# Mutating a nanobody against an Lrp/AsnC family transcriptional regulator

Target, an Lrp/AsnC family transcriptional regulator: MEVQTEMTGTLGKYYGNKIVTALIGIETDVNLVETIGRELAKENNVEDVLIVTGQFDIVLKVRFPDYEEFQRFIVNRLSRMSGIKGSKTMMVLSIKKEMGKNLGA

Starting nanobody, numbered sequentially: QVQLQESGGGLVQAGGSLRLSCAASGTIFSIDTLGWYRQAPGKEREFVATINKDGITYYADSVKGRFTISRDNAKNTVYLQMNSLKPEDTAVYYCAVMEIGLDFRRYWGQGTQVTVSS

The two are predicted to dock like this:
């Protein structure tokens, strides 16, 4: 089964281990959730920005060409938003379905 | 267990200079980025400057060309040289230490008052 590029930038994931796909749970100041969400939605490597209930206020799905670019996003974007209390990263090991499309594997 | 101690704040005339310092101590396994933030009365805390472990710096537009951030990795200390100070720079300045890996964690200092009189 061949995987097409409609997996939105995950093409190299199946043959190399440099592409970073992750979910990032973000805790924010309550009054800043909408503002932070809108700012994060401007980022090219952020594929989804979801305002959620539970222990996090925002969940991101991100995709970067390597770990260095991922770390640069954490340092240069998240650190500049003083309303972000912290974040926790869930590295994606494989994608079984994305945007309603079954990817198998 | 992370402790941050700012120093160097005070009262200064417009056009003057101040140098802030902040020493980090305690259990810090990997300091990636050190930073300065500020909060004026009635305003939200805002980013001022950061410097990463490789010495790469970033500045808020409002301070570019006037403020310089630097770090001494041997002492886990960050500095902010503030030149050409303006009354609008008046704020409590907070240093921050950021551990960066899979998770992001920021630790705040207690803050130091900077007052710029006209």
């Amino acid at each position: 089964m061949e995987v097409q590029t409609e997996m939105t930038g995950t093409l190299g994931k199946y043959y190399g281990n440099k592409i970073v796909t992750a979910l990032i749970g973000i805790e924010t100041d309550v009054n800043l959730v909408e503002t932070i969400g809108r700012e994060l939605a401007k980022e090219n490597n952020v594929e989804d920005v979801l305002i959620v209930t539970g222990q996090f206020d925002i969940v991101l799905k991100v995709r970067f060409p390597d770990y260095e670019e991922f770390q640069r996003f954490i340092v240069n974007r998240l650190s500049r938003m003083s309303g972000i209390k912290g974040s926790k990263t869930m590295m994606v090991l494989s994608i079984k379905k994305e945007m309603g499309k079954n990817l198998g594997a | 267990q992370v402790q941050l101690q700012e120093s160097g704040g005070g009262l200064v005339q417009a056009g003057g200079s101040l140098r802030l310092s902040c020493a980090a101590s305690g259990t810090i396994f990997s300091i990636d980025t050190l930073g300065w933030y500020r909060q004026a009365p009635g305003k939200e805390r805002e980013f001022v400057a950061t410097i990463n472990k490789d010495g790469i710096t970033y500045y808020a537009d409002s301070v570019k060309g006037r403020f310089t951030i630097s770090r001494d990795n041997a002492k886990n200390t960050v500095y902010l040289q503030m030149n050409s100070l303006k009354p609008e720079d008046t704020a409590v300045y907070y240093c921050a230490v950021m551990e960066i890996g899979l998770d992001f964690r920021r630790y705040w200092g207690q803050g130091t008052q900077v007052t710029v009189s006209s």

All structures and effects on binding are computed by a model rather than measured.

## Variant 1

Q: The starting nanobody is the first reference. What does D103P in its CDR3 do?

A: Predicted binding is far weaker. D103 forms a salt bridge with target K88 and a hydrogen bond to the backbone of target T89. Proline can supply neither, which probably explains why the model cannot place this variant confidently.

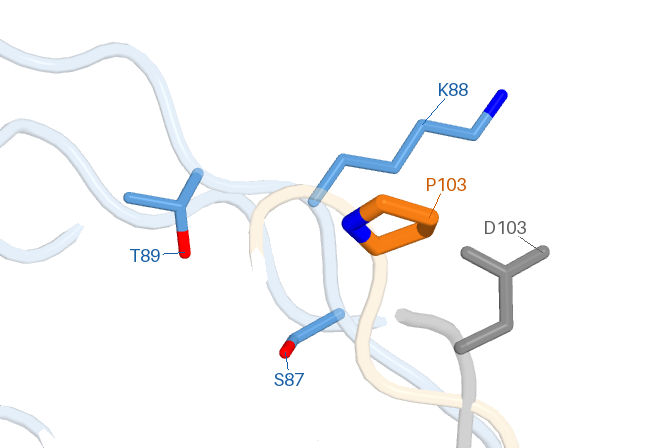
D103P beside target S87, K88 and T89, with the old side chain gray, the new one orange and target residues blue. Only one of the repeated predictions is pictured each time, with dashes for its possible hydrogen bonds; the text goes by what most predictions agree on, which may be fewer bonds.

## Variant 2

Q: How does N52T in CDR2 fare with M98E in CDR3?

A: The pair ranks lower. Binder N52 has no steady target contact, while M98 rests against target S79. The variant's placement is uncertain. A charge at 98 may be costly, but neither mutation is tested alone.

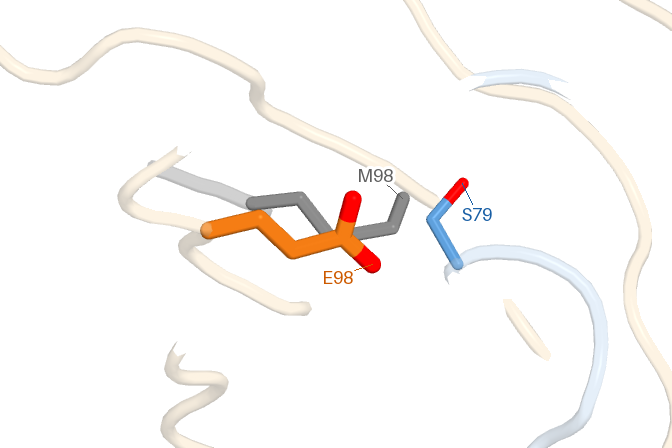
M98E beside target S79.

## Variant 3

Q: What follows from R106T in CDR3?

A: The variant is inferior by the score. R106 hydrogen-bonds to the backbone of target S79, M81 and I84, where a helix gives way to a loop. Threonine is probably too short to span these groups, and no reliable complex emerges.

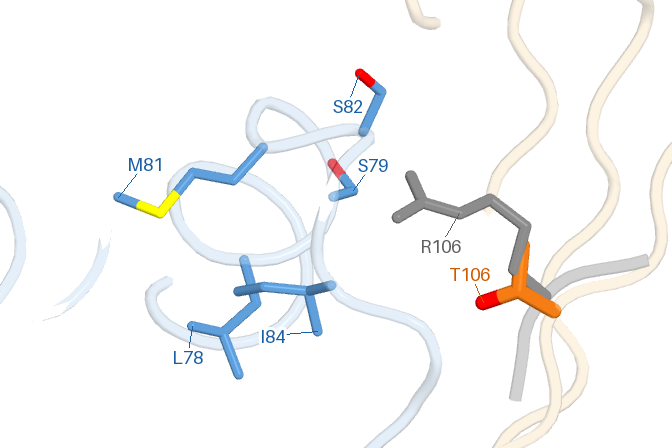
R106T laid onto the reference pose, with target L78, S79, M81, S82 and I84.

## Variant 4

Q: How does G101V in CDR3 compare with the reference?

A: It is predicted to bind more weakly. G101 only grazes target Y67, F70 and Q71. Valine's branched side chain may crowd this spot or reshape the loop, but the modelled complex is too uncertain to tell.

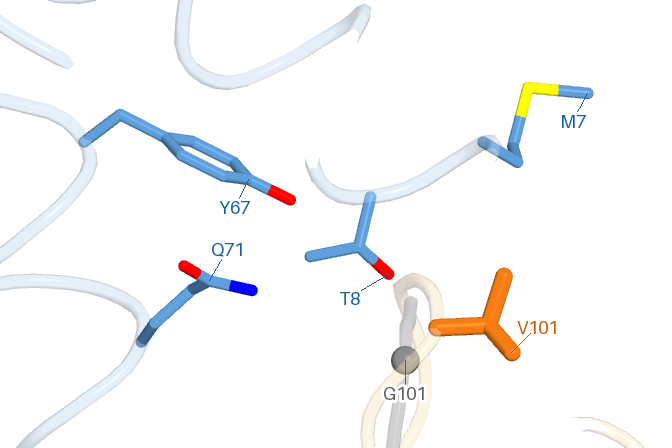
G101V with target M7, T8, Y67 and Q71.

## Variant 5

Q: What happens with T50Y in CDR2 plus G101P in CDR3?

A: This variant ranks lower. Both original residues make only glancing contact, T50 with target S79, and the variant finds no convincing position. Tyrosine's bulk or proline's rigidity could be responsible.

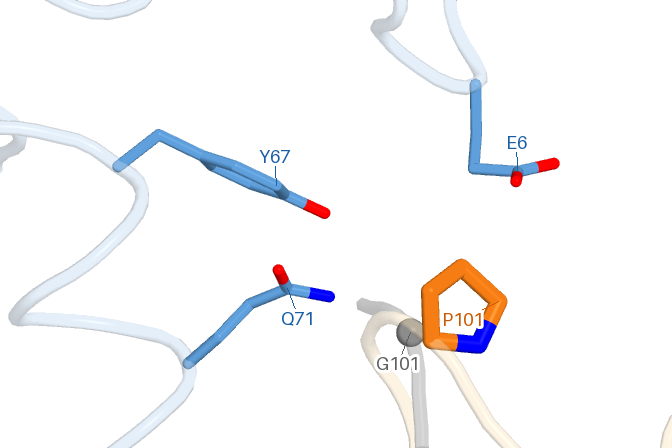
G101P with target E6, Y67 and Q71.

## Variant 6

Q: What is the effect of R105P in CDR3?

A: Predicted binding weakens. R105 lies near the likewise positive target K88, yet removing its charge this way leaves the docking uncertain. Proline may distort the backbone between binder F104 and R106, which both hydrogen-bond to the target.

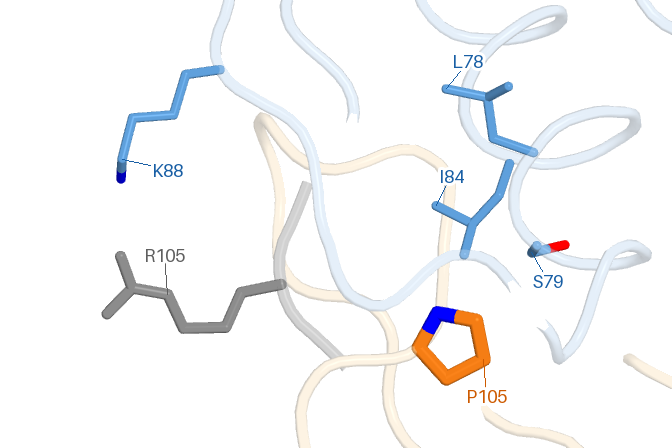
R105P laid onto the reference pose, with target L78, S79, I84 and K88.

## Variant 7

Q: Where do F104M and R106E, both in CDR3, leave the design?

A: It ranks far lower. F104 nestles against target I74, S79, I84 and G86, while its backbone pairs with target S87. Methionine lacks the flat ring, and glutamate cannot donate R106's side-chain hydrogen bonds. Either loss could explain the lack of a dependable pose.

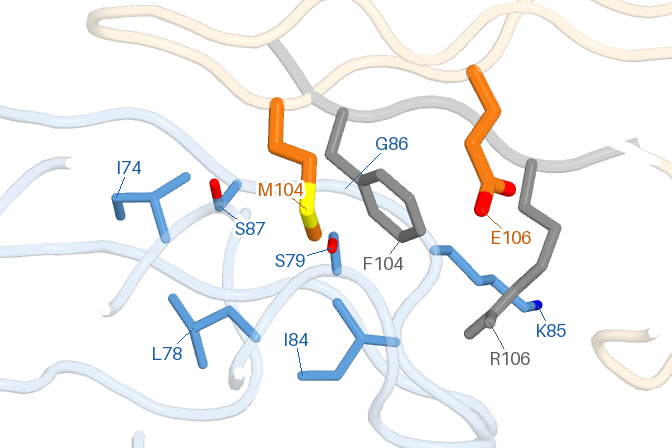
F104M and R106E with target I74, L78, S79 and I84 through S87.

## Variant 8

Q: What does Y58D in CDR2 do?

A: The variant is predicted to bind more tightly and becomes the reference. Y58 lies against target N76 and R80, whereas D58 forms a salt bridge with R80. Pairing this helix arginine with a negative charge is the likely benefit. The backbone of binder Y59 also gains a hydrogen bond to R80, and binder R106 adds contact with target S82 and a backbone hydrogen bond with target K85.

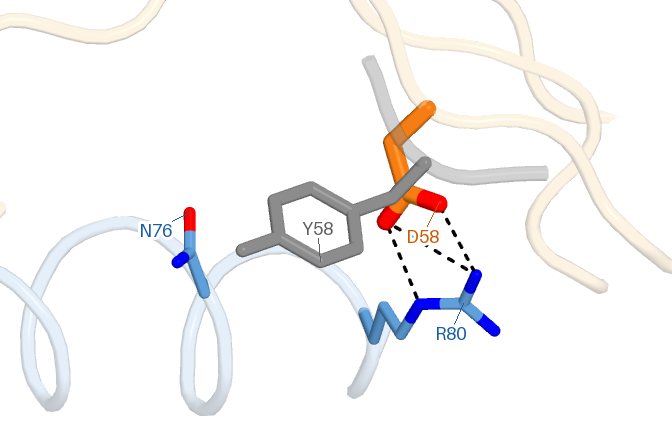
Y58D with target N76 and R80.

## Variant 9

Q: How does L102N in CDR3 fare?

A: It ranks about the same, so the reference stays. L102 touches target L11, Y67, T89 and M91. Asparagine touches target Y67, F70 and T89, keeps the backbone hydrogen bond to T89 and adds a hydrogen bond to Y67. Binder M98 loses contact with target S79. The gains and losses appear to cancel.

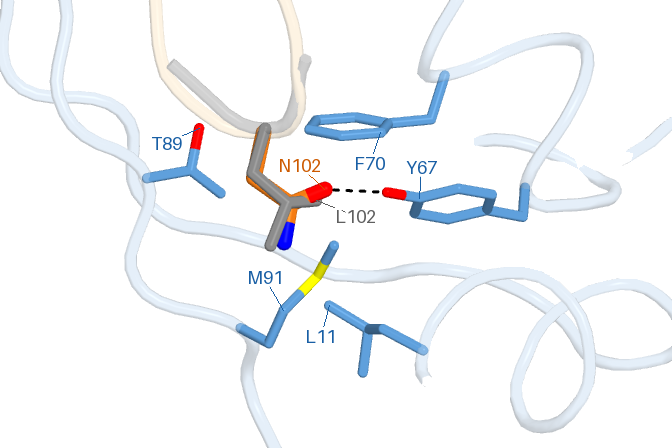
L102N with target L11, Y67, F70, T89 and M91.

## Variant 10

Q: What comes of combining Y59D in CDR2 with R106F in CDR3?

A: Predicted binding is much weaker. The model settles on no clear arrangement. Binder Y59 bonds to target R80 through its backbone, which aspartate could in principle preserve. Phenylalanine cannot reproduce R106's side-chain hydrogen bonds, making it the likelier, though unproven, cause.

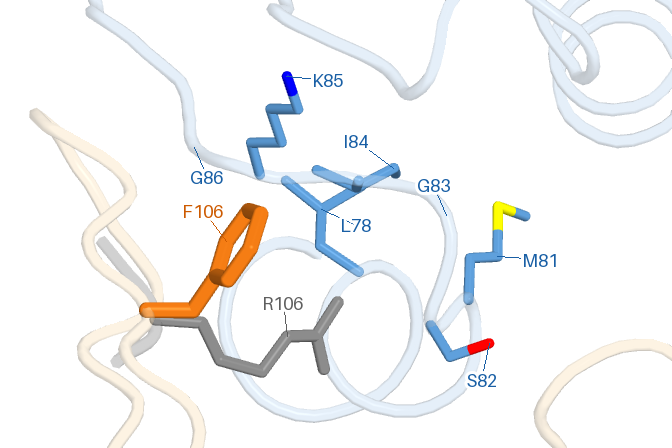
R106F laid onto the reference pose, with target L78 and M81 through G86.

## Variant 11

Q: What about Y59M in CDR2 with F104Q in CDR3?

A: The pair is far inferior by the score. Its position on the target is unresolved. Glutamine puts a polar amide where F104's ring meets target S79, I84 and G86, plausibly a poor fit, although Y59M may contribute.

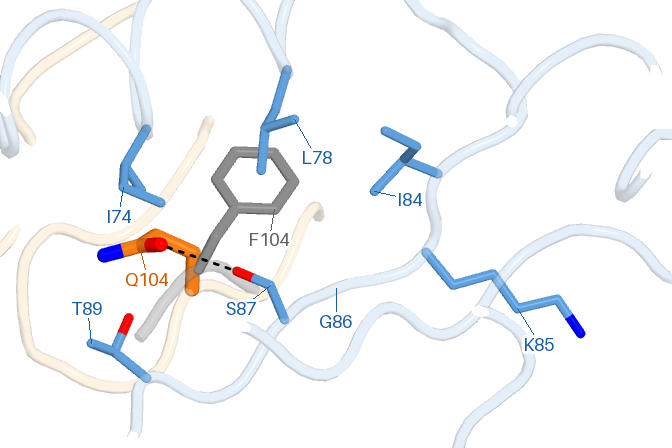
F104Q with target I74, L78, I84 through S87, and T89.

## Variant 12

Q: How do L102D and F104I in CDR3 affect the ranking?

A: The variant ranks lower. D102 hydrogen-bonds to target Y67 and Q71. I104 keeps the backbone bonds to target S87 and touches I74 and L78, but loses I84. Elsewhere, binder Y59, M98 and I100 lose their contacts with target R80, S79 and I74, respectively. These losses may outweigh the new bonds, with each mutation's share unknown.

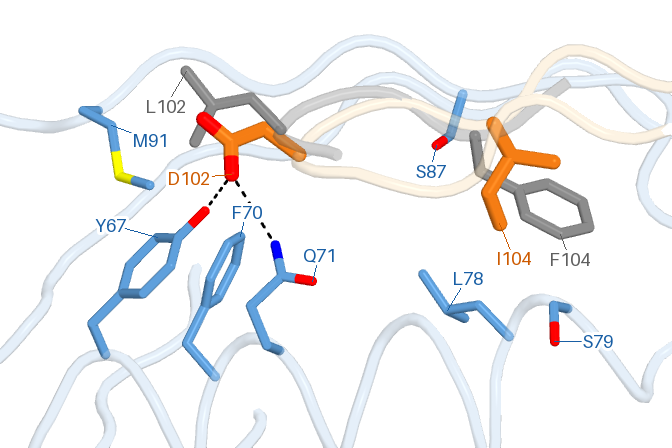
F104I and L102D with target Y67, F70, Q71, L78, S79, S87 and M91.

## Variant 13

Q: What results from T33L in CDR1 and I100V in CDR3?

A: Predicted binding is stronger, and both mutations enter the reference. T33 only brushes target V75, whereas leucine sits against it. V100 retains I100's contacts with target I74 and V75, while binder M98 loses target S79. Better cover of the hydrophobic V75 is a plausible reason, though T33L is not isolated.

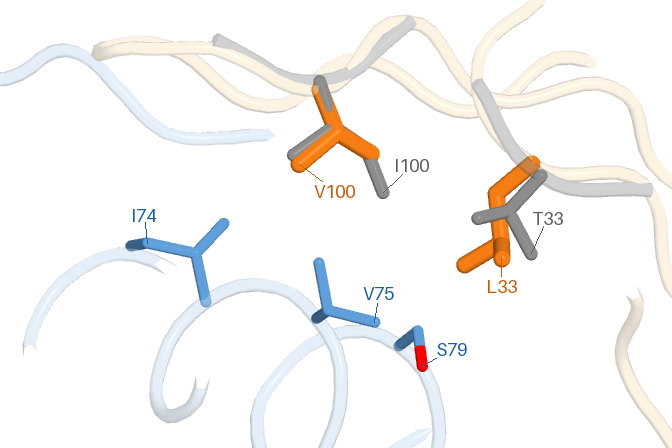
I100V and T33L with target I74, V75 and S79.

## Variant 14

Q: How does L33T in CDR1 fare alongside D54E in CDR2?

A: It is inferior by the score. Threonine hardly reaches target V75 and S79, and neither residue at binder position 54 makes steady contact. Binder M98 regains target S79 and binder F104 picks up target L78, apparently without compensating. This supports leucine at 33, although D54E could matter too.

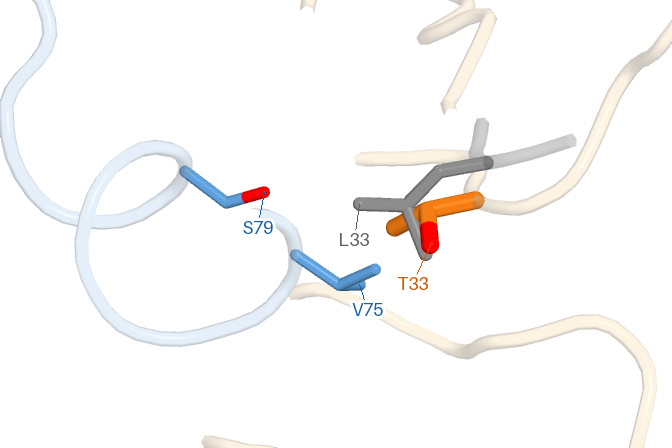
L33T with target V75 and S79.

## Variant 15

Q: What do I28N in CDR1 and L102I in CDR3 do together?

A: They rank higher and are carried forward. Binder position 28 has no lasting contact either way. I102 trades target Y67 and M91 for F70, keeping its contact and backbone bond with T89. Binder V100 loses target I74, and binder R105 no longer sits near target K88. Reduced repulsion may help, but the contacts give no clear explanation.

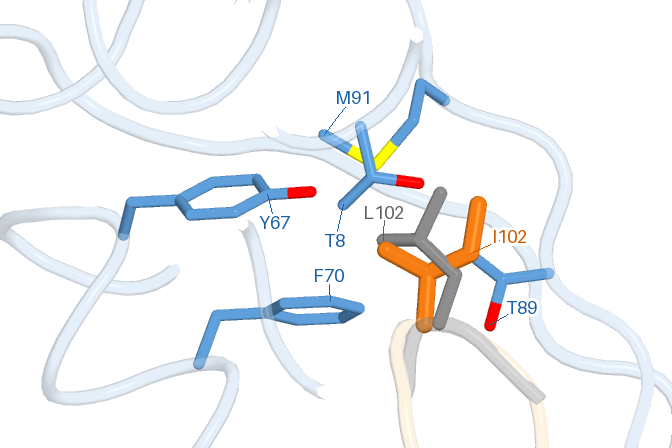
L102I with target T8, Y67, F70, T89 and M91.

## Variant 16

Q: What happens with I56S in CDR2 plus G101P in CDR3?

A: The variant is superior by the score and becomes the reference. Binder position 56 makes no stable contact before or after. G101 skims target I74, whereas P101 rests on target Q71, and binder F104 adds contacts with target L78, K85 and S87. Proline may hold CDR3 in a favorable shape, though I56S could contribute. Variant 5 also contains G101P, so its lower rank may reflect T50Y or the different background.

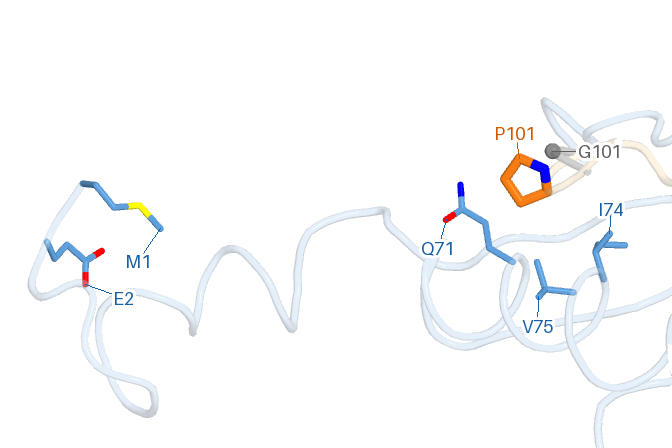
G101P with target M1, E2, Q71, I74 and V75.

## Variant 17

Q: How does the design respond to F104D and R105F in CDR3?

A: It is predicted to bind far more weakly. In the reference, F104 lies among target residues including the hydrophobic I74, L78 and I84, and R105 forms a salt bridge with target E27. The variant has no trustworthy pose. Burying a charge and losing the bridge could both hurt.

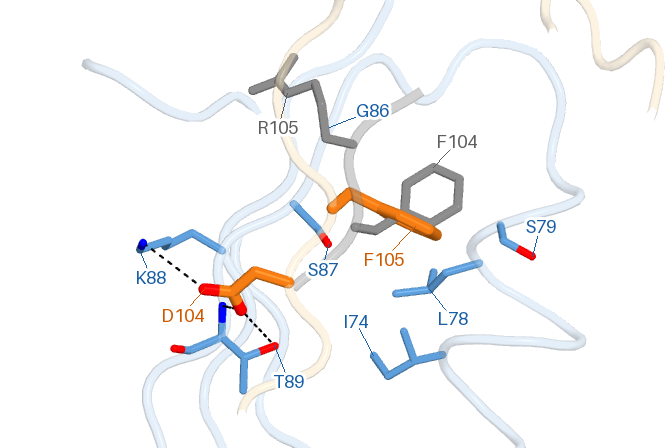
F104D and R105F with target I74, L78, S79 and G86 through T89.

## Variant 18

Q: What is the effect of L33V in CDR1 with N52I in CDR2?

A: The pair ranks far lower. The shorter V33 scarcely reaches target V75 and S79, and I52, like N52, makes only marginal contact. Binder F104 loses its close fit against target S87, while binder R106 gains a hydrogen bond to target L78's backbone. Poorer cover of V75 fits the earlier pattern, but these modest changes do not explain so large a drop.

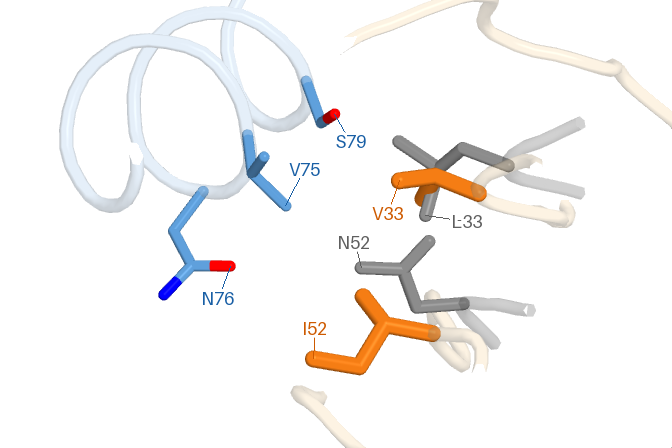
L33V and N52I with target V75, N76 and S79.

## The overall best design

Variant 16 ranks far higher than the starting nanobody and carries I28N, T33L, I56S, Y58D, I100V, G101P and L102I.

Its sequence: QVQLQESGGGLVQAGGSLRLSCAASGTNFSIDLLGWYRQAPGKEREFVATINKDGSTDYADSVKGRFTISRDNAKNTVYLQMNSLKPEDTAVYYCAVMEVPIDFRRYWGQGTQVTVSS

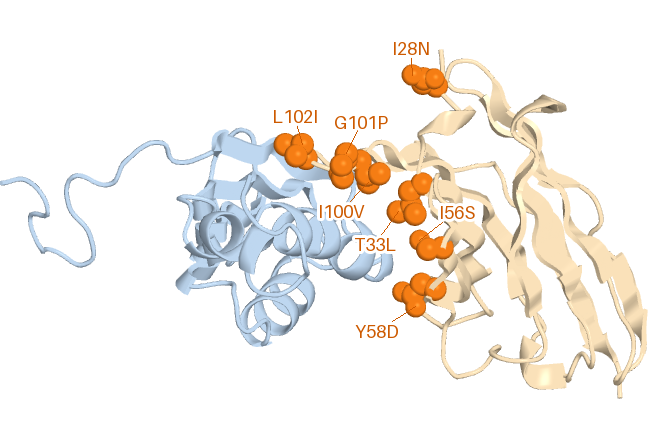
The final complex, with the target pale blue, the binder pale orange and side chains that differ from the start as orange spheres.

## What this target wants

The predictions favor a CDR3 that hydrogen-bonds along the target strand from K85 to T89. Its key side chains appear to be an acid at 103 for target K88, a phenylalanine at 104 between helix and strand, and an arginine at 106 for the backbone of target S79, M81 and I84. Binder R105 adds a salt bridge with target E27. Binder position 102 is more permissive, accommodating leucine, asparagine or isoleucine.

Along the target helix, the clearest preference is for aspartate at binder position 58, opposite R80. Paired mutations also support binder L33 and V100 against target V75, and binder P101 against target Q71. The nanobody's framework residues Y37, R45, F47 and W108 complete the interface around target S79, R80 and S82, but are untested.

The predictions disfavor proline at binder positions 103 and 105, and valine at 101. Every variant that replaces binder F104 or R106, or shortens L33, also ranks lower, though most carry a second mutation.